# A minibinder against bacterial 3-dehydroquinate dehydratase

A tyrosine on a β-strand marks this site on bacterial 3-dehydroquinate dehydratase, between a short loop and a largely hydrophobic helix face. Each effect described here was computed from a modelled complex, and none was checked by experiment.

Target sequence: MSKVHLNPKIQVIHGPNLNLLGTRDPSVYGTMTLNGINERLVVLAKENRAELRAFQSNVEGEIINAIHAATGWADGIIINPGAFGVYAYAIADALAGTGLPAIEVQISNVQAREEWRSRSVLSPVIVGYIGGLGWHGYILAVQGLLAVIEQRIGSALIA

Starting binder, 90 residues: MPDRGLIITVRTSVKEFKKLLKELKEVIKDDDDDNPLVDVADDFFETIRDFLKENSDDDDEPIKFTPEIEFRDKRAEKLFARLREVLKKR

Here is the predicted structure of the unmutated complex.
Amino acid sequence: MSKVHLNPKIQVIHGPNLNLLGTRDPSVYGTMTLNGINERLVVLAKENRAELRAFQSNVEGEIINAIHAATGWADGIIINPGAFGVYAYAIADALAGTGLPAIEVQISNVQAREEWRSRSVLSPVIVGYIGGLGWHGYILAVQGLLAVIEQRIGSALIA
Amino acid sequence: MPDRGLIITVRTSVKEFKKLLKELKEVIKDDDDDNPLVDVADDFFETIRDFLKENSDDDDEPIKFTPEIEFRDKRAEKLFARLREVLKKR
């Protein structure tokens, strides 16, 4: 009848320049700030009996370290790699090494309009991708990741 | 060959995208009992509708954005097959 629910834990990782959301190119990125996004995600997680932490860095190595640290705490990762999605294979390797489900988010899908998939280095290691839906892409990513986490927990308990 | 899962891309109009979303929602709601995606489908599609409300003034406008949603889940293969049938009609 009722599914067994754990307290899912989600690590959100924001890549370079995302700290400038809400102040730069509002016609492309909208007016929502990164803090505003993070606050909405924390509330959404609580409404779903989940815990969410957010981390932002412009430094590739700090993102890698945050991914490593997530293995000690998180059940899943949401990552917007920003421009690092074009070339940062070390981030992709870090994600693969966690064994955690990861969903990639991109606010603007301008690059993906033509050749998006061939350019994200994270594609082979993620379980989902959401692009071109603005900051609502993060809401969708949390909703999707919770479903993935619940499926994994449900399979383990029944097995 | 591993399946990449479900990919949704719409390039026509806001009206056609809203119509597609309604059809996808109906397929998801008609699906098997224990799929967790069914449990969250209403909230998921409501979020997409909120995005459209915020970013579209006129349903007849061409899409000014390129939404792309992808999920990989082997337990949802039957659902994804049904959703792909809806996408093919476009």
């Amino acid at each position: 009848m009722s599914k067994v629910h754990l307290n899912p834990k989600i690590q959100v990782i924001h890549g370079p320049n995302l700290n400038l959301l809400g102040t730069r190119d509002p016609s492309v990125y909208g007016t929502m700030t990164l803090n505003g996004i993070n606050e909405r995600l924390v509330v959404l997680a609580k409404e779903n009996r989940a815990e969410l932490r957010a981390f932002q860095s412009n430094v590739e190595g700090e993102i890698i370290n945050a991914i490593h640290a997530a293995t000690g705490w998180a059940d899943g990762i949401i990552i917007n790699p920003g421009a690092f999605g074009v070339y940062a294979y070390a981030i992709a390797d870090a994600l693969a090494g966690t064994g955690l489900p990861a969903i990639e988010v991109q606010i603007s899908n301008v690059q993906a309009r033509e050749e998006w998939r061939s350019r994200s280095v994270l594609s082979p290691v993620i379980v989902g991708y959401i692009g071109g839906l603005g900051w609502h892409g993060y809401i969708l990513a949390v909703q999707g990741l919770l479903a993935v986490i619940e499926q994994r927990i449900g399979s383990a308990l029944i097995a | 060959m591993p399946d990449r899962g479900l990919i949704i891309t719409v390039r026509t109009s806001v009206k056609e995208f809203k119509k597609l979303l309604k059809e996808l929602k109906e397929v998801i709601k008609d699906d098997d009992d224990d799929n967790p995606l069914v449990d969250v489908a209403d909230d998921f599609f409501e979020t997409i509708r909120d995005f459209l409300k915020e970013n579209s003034d006129d349903d007849d406008e061409p899409i000014k954005f390129t939404p792309e949603i992808e999920f990989r889940d082997k337990r949802a293969e039957k659902l994804f097959a049904r959703l792909r049938e809806v996408l093919k009609k476009r």

In the starting model, the binder's third strand paired with target Tyr129 and Gly131, while its second helix lay across target Leu133, His136 and Leu140. Each round was made from, and compared with, the best design so far, called the current lead. Residues numbered above 100 belong to the target, and all others to the binder.

## The paired strand and the loop after it

Round 1 put asparagine in place of Glu68, which was predicted to improve binding greatly. The glutamate had formed a salt bridge with target Arg117. Asparagine gave that up but kept the packing on Tyr129 and the backbone hydrogen bond to Gly131, while binder residues 35 to 37 gained contacts with the target helix. The salt bridge was evidently dispensable, though the local contacts did not explain the gain. This became the current lead.

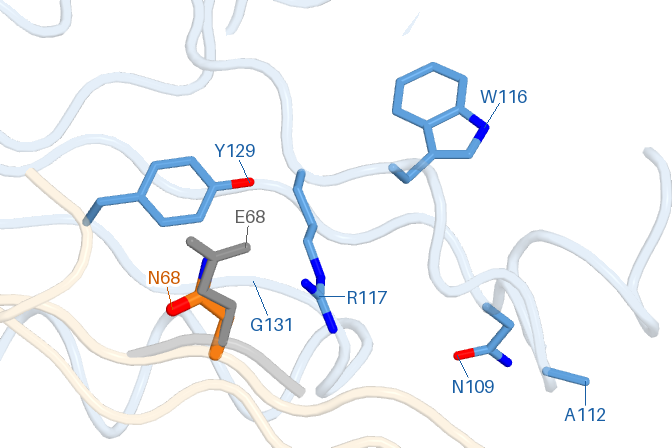
Asparagine in place of Glu68 near target Arg117, Tyr129 and Gly131, with the old side chain gray, the new one orange and target residues blue. In every panel, a dashed line is a polar contact in that particular model; a bond that most other predictions lack is treated as absent in the text.

With valine in place of Phe71 in round 2, predicted affinity fell sharply. The ring had packed against target Ile103, Gly128, Gly144 and Val148, and the variant could not be placed reliably. Glycines leave room for a large side chain, and valine was probably too short to fill it.

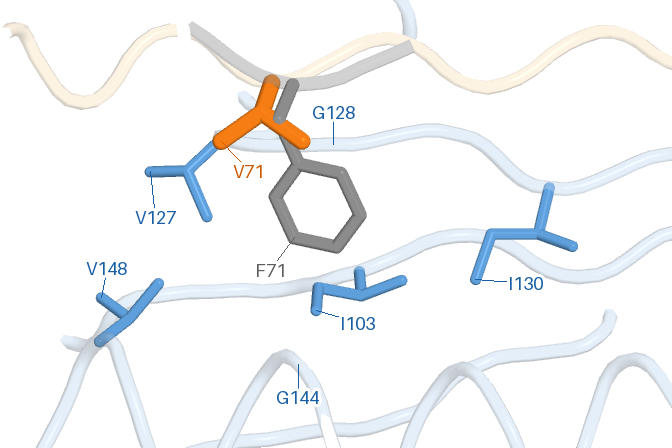
Valine in place of Phe71, with target Ile103, Gly128, Gly144 and Val148.

Round 3, asparagine in place of Glu70, was predicted to be harmless but offered no gain, so it was not kept. A salt bridge to target Arg119 disappeared while the backbone bond to Tyr129 survived, suggesting that the main chain mattered more here than the charge.

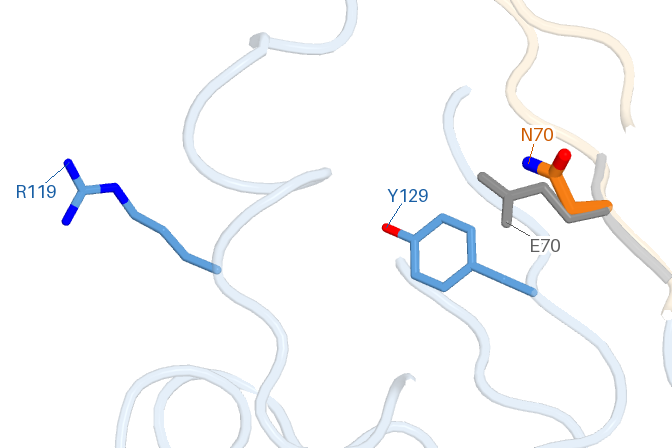
Asparagine in place of Glu70, beside target Arg119 and Tyr129.

Histidine in place of Phe71, in round 4, was computed to be highly unfavorable. The model settled on no convincing arrangement. Histidine is aromatic but smaller and more polar, so the pocket lined by target Ile103 and Val148 seemed to need both bulk and hydrophobicity.

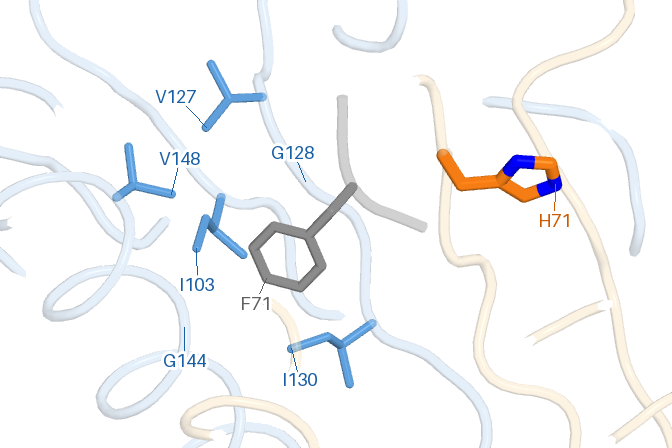
Histidine in place of Phe71, laid onto the earlier pose among target Ile103, Ile130 and Val148.

Round 5 tried tyrosine in place of Arg72 and was predicted to weaken binding. The arginine side chain had hydrogen-bonded to the backbone of target Ser123, Pro124 and Ile126. Tyrosine kept the main-chain pairing with Val127 and packed on Ile126 and Val127, but lost those side-chain bonds. A flexible, positively charged donor probably suited the loop's carbonyls better.

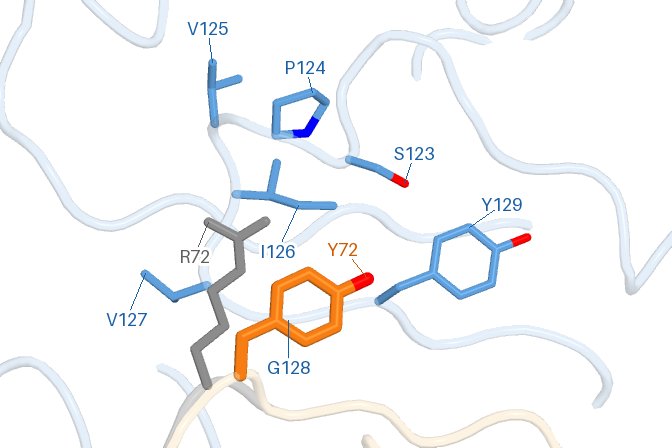
Tyrosine in place of Arg72, against the target stretch from Ser123 to Tyr129.

## The helix contacts

In round 6, glutamate in place of Asp50 was predicted to impair binding severely. Both side chains only grazed target His136. Binder residues 35 to 37 lost contacts and Ile48 and Ile69 gained some, but these changes did not account for so large an effect.

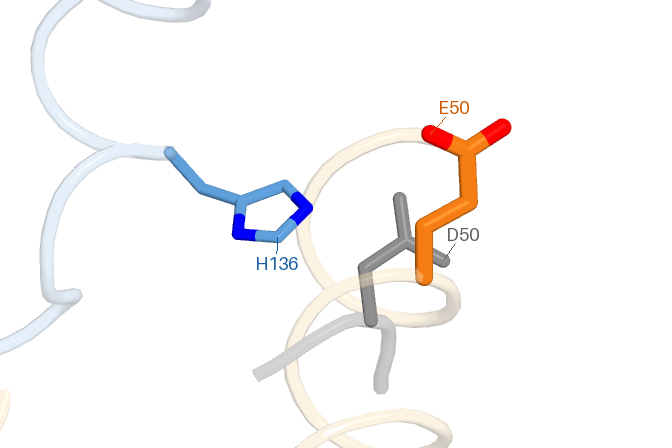
Glutamate in place of Asp50, near target His136.

Round 7 introduced leucine in place of Ala76, and predicted affinity rose. Alanine had made no consistent contact, whereas leucine just reached target Gly144, Ala147 and Val148. Binder Ile69 and Phe71 also gained packing on Ile130, although Asn35 and Pro36 lost contacts. The longer nonpolar side chain plausibly extended the hydrophobic patch around Phe71. This design became the current lead.

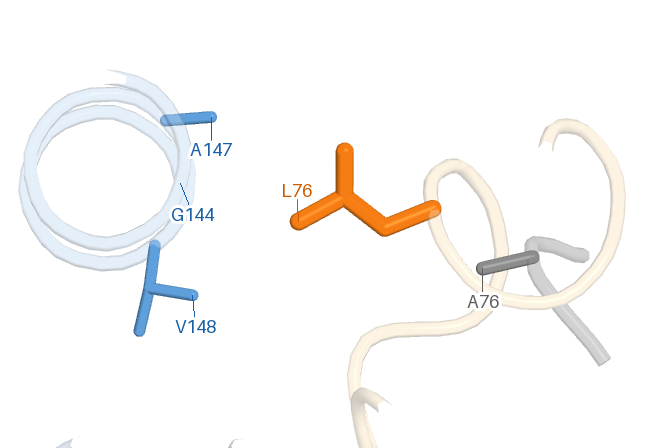
Leucine in place of Ala76, facing target Gly144, Ala147 and Val148.

## Around target Leu133 and the rim of the site

Serine in place of Phe65, in round 8, was predicted to be very harmful. Packing on target Leu133 gave way to a hydrogen bond with the Gly132 backbone, and binder Asp43 and Glu54 lost their bonds to Gln143 and His136. The new polar contact was apparently a poor trade for covering the leucine.

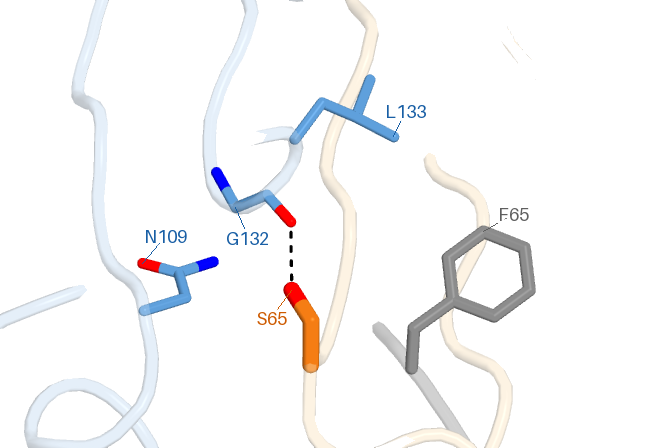
Serine in place of Phe65, beside target Gly132 and Leu133.

Round 9 combined valine in place of Ile7, proline in place of Thr66 and aspartate in place of Arg75, and predicted affinity dropped steeply. Position 7 lost a marginal contact with target Glu114, position 66 went from packing on Gln111 to brushing Asn109, and position 75 touched Gln151 without its former hydrogen bond. The binder shifted, pulling Phe65 off Leu133. No single mutation could be blamed.

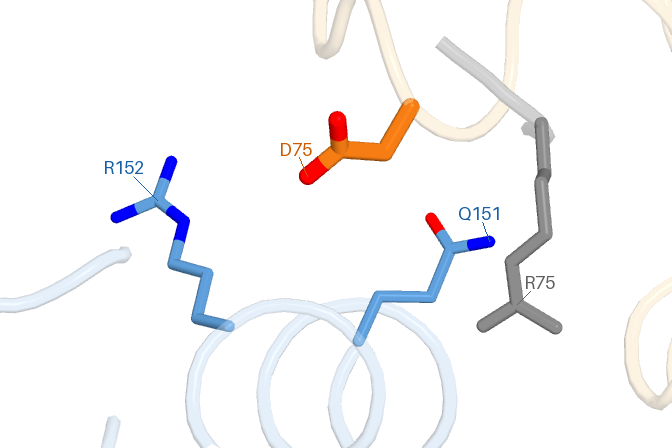
Aspartate in place of Arg75 near target Gln151 and Arg152, with the old binder laid onto the new pose.

Round 10 brought glutamate in place of Pro2, leucine in place of Phe51 and lysine in place of Arg72, a set computed to be strongly unfavorable. The variant had no dependable placement. Pro2 had scarcely met target Arg119, Phe51 had covered Leu133 and His136, and Arg72 had lain against Val127. Losing the ring at position 51 was a possible cause, but it was not tested alone.

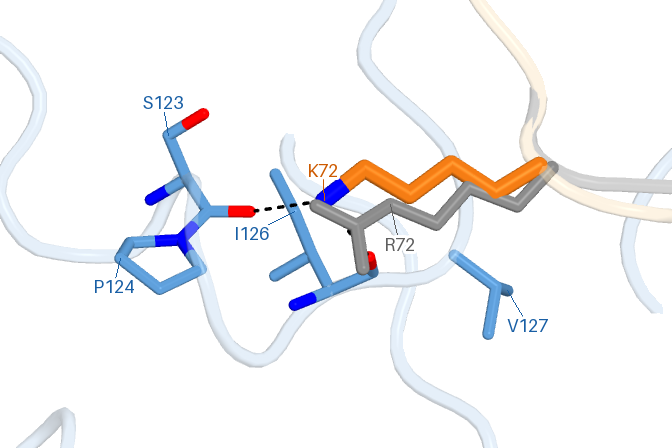
Lysine in place of Arg72, near target Ser123, Pro124, Ile126 and Val127.

Valine in place of Pro67, in round 11, was predicted to impair binding. Valine still packed on target Leu133, but the binder moved, and Phe65 and Ile69 left that residue as Ile48 reached it. Proline's rigid backbone may have held its neighbors in position.

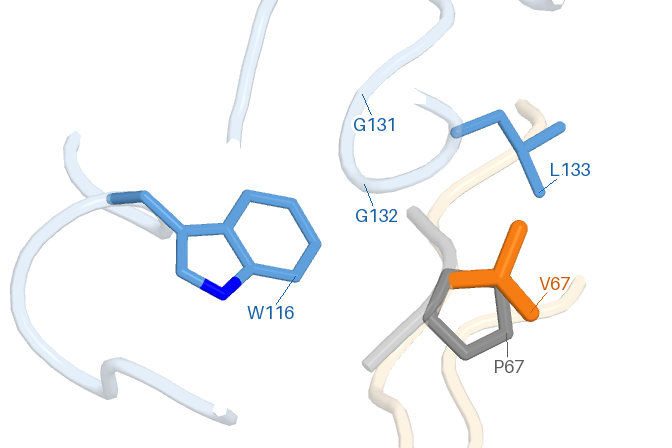
Valine in place of Pro67, with target Trp116, Gly132 and Leu133.

## The binder's loops and strand edge

Round 12 tested tryptophan in place of Arg72, which was predicted to weaken binding substantially. Arginine in the current lead packed on target Val127, whereas the indole spread from Ile126 to Tyr129. The binder shifted, and Asp43, Glu54 and Phe65 lost contacts. As with tyrosine, extra aromatic packing here seemed to come at the expense of the fit elsewhere.

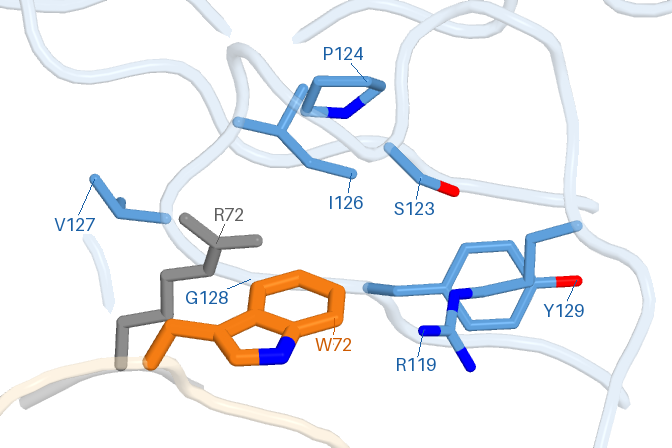
Tryptophan in place of Arg72, beside target Ile126, Val127, Gly128 and Tyr129.

Lysine in place of Arg4, in round 13, left predicted affinity essentially unchanged. Arginine had rested on target Tyr129 and lysine made no lasting contact, so that packing probably contributed little. The mutation was not carried forward.

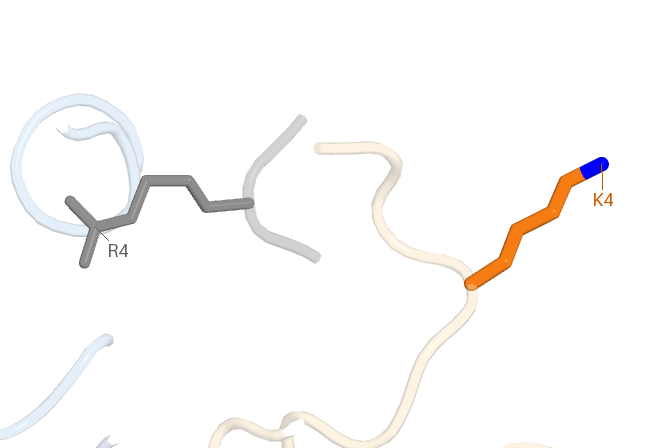
Lysine in place of Arg4, with the old binder laid onto the new pose and no target residue close enough to draw.

Round 14 joined tyrosine in place of Phe51, threonine in place of Glu70 and lysine in place of Arg72, and was predicted to strengthen binding. Tyrosine preserved the ring's packing on target Leu133 and His136, and threonine, a good strand former, kept the backbone bond to Tyr129. Lysine retained the Val127 contacts, packed on Ile126 and hydrogen-bonded to the Pro124 and Ile126 backbone, bonds that arginine no longer made in the current lead. Binder Ile48 reached Leu133 as Pro67 left it, and Phe80 reached Leu140. The credit could not be divided, and all three mutations entered the current lead.

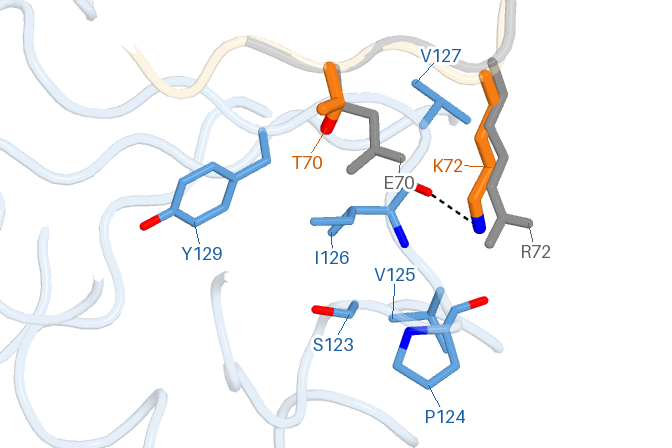
Lysine in place of Arg72 and threonine in place of Glu70, along target Pro124, Ile126, Val127 and Tyr129.

## Across the strand and helix faces

In round 15, methionine in place of Phe44, leucine in place of Asn68 and asparagine in place of Leu76 were together predicted to be very harmful. Methionine still packed on target Leu140 and Gln143, and leucine added a contact with Trp116. Asparagine, however, left Gly144 and Ala147 and only skimmed Gln151, and the binder shifted. Losing that nonpolar contact may have contributed, though the mutations were not separated.

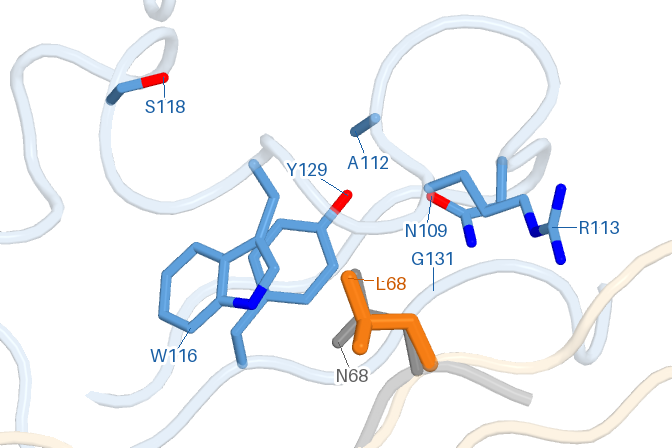
Leucine in place of Asn68, near target Trp116, Tyr129 and Gly131.

With aspartate in place of Thr66 in round 16, predicted affinity fell a long way. Threonine had hydrogen-bonded to target Asn109 through both backbone and side chain, and the variant gave no trustworthy model of the complex. A charged carboxylate, which cannot donate a hydrogen bond, was probably a poor substitute for the hydroxyl.

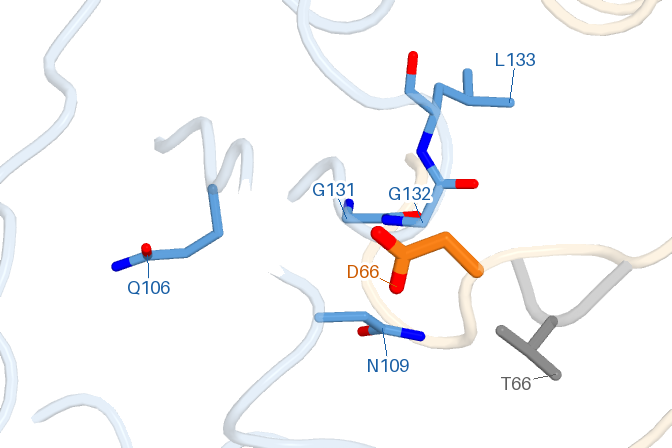
Aspartate in place of Thr66, laid onto the earlier pose near target Gln106, Asn109 and Gly132.

Round 17 made three mutations, aspartate in place of Glu54, alanine in place of Asp73 and glutamine in place of Leu76, and was computed to be markedly unfavorable. Its placement on the target was uncertain. Glu54 had hydrogen-bonded to target Trp135 and His136, Asp73 had sat loosely by Val127, Val148 and Gln151, and Leu76 had packed on Gly144 and Ala147. The shorter acid or the polar residue at position 76 could each have been responsible.

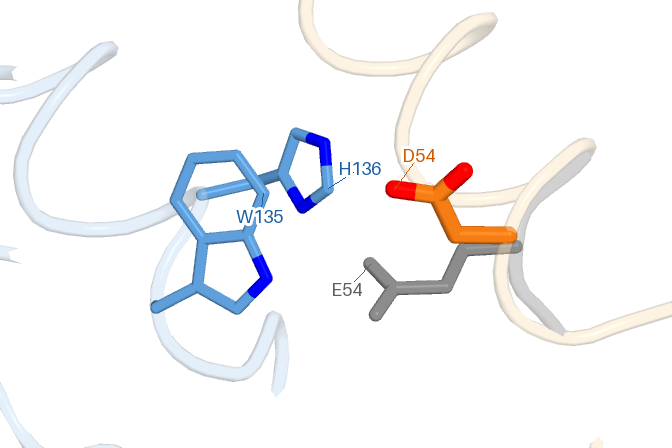
Aspartate in place of Glu54, beside target Trp135 and His136.

Valine in place of Thr47, in round 18, was predicted to be neutral and was not kept. Similar in shape to threonine, it packed on the same target residues, His136, Ile139 and Leu140, but lost the hydrogen bond to Gln143. Shape appeared to matter more than the hydroxyl.

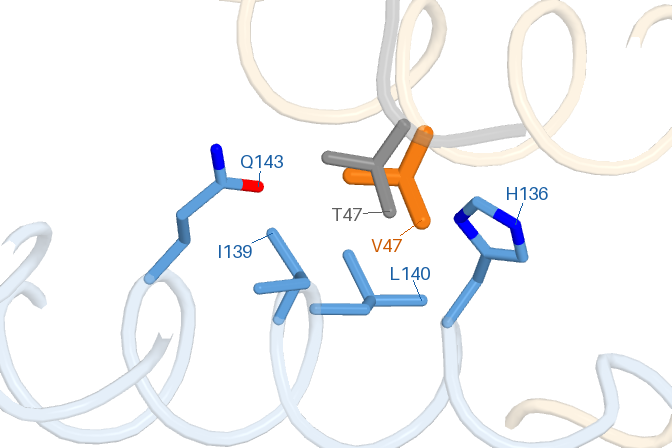
Valine in place of Thr47, against target His136, Ile139, Leu140 and Gln143.

## The whole interface

The best design came from round 14 and carried Tyr51, Asn68, Thr70, Lys72 and Leu76. It was predicted to bind far more strongly than the starting design, with a confidently modelled interface.

Final sequence: MPDRGLIITVRTSVKEFKKLLKELKEVIKDDDDDNPLVDVADDFFETIRDYLKENSDDDDEPIKFTPNITFKDKRLEKLFARLREVLKKR

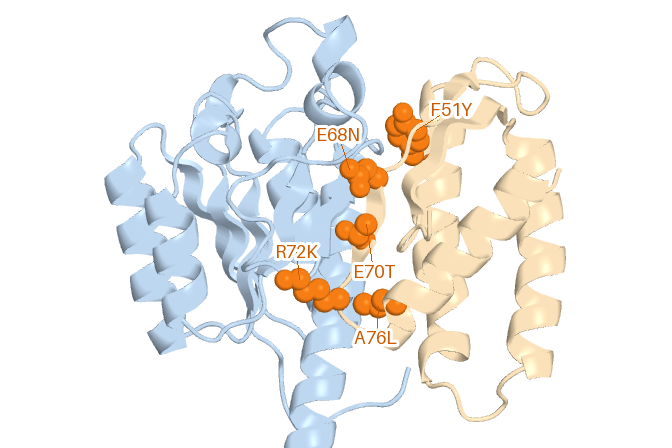
The final complex, with the target pale blue, the binder pale orange and the side chains that differ from the start as orange spheres.

The predictions favored a binder strand paired by its backbone with target Val127, Tyr129 and Gly131, with small neutral polar residues at positions 68 and 70 and no need for salt bridges there. They favored phenylalanine at 71 for the pocket by target Ile103 and Gly144, leucine at 76 against Gly144 and Ala147, and aromatic rings at 51 and 65 over Leu133, with proline at 67. At the edges, they favored threonine at 66 for target Asn109 and a flexible basic residue at 72 for the loop backbone. Position 47 accepted threonine or valine, and the preferences at 51, 54 and 70 rested partly or wholly on combined mutations.

The changes to avoid, by the same predictions, were smaller or polar replacements at 65 and 71, aromatic rings at 72, aspartate at 66, glutamate at 50 and, less certainly, polar residues at 76.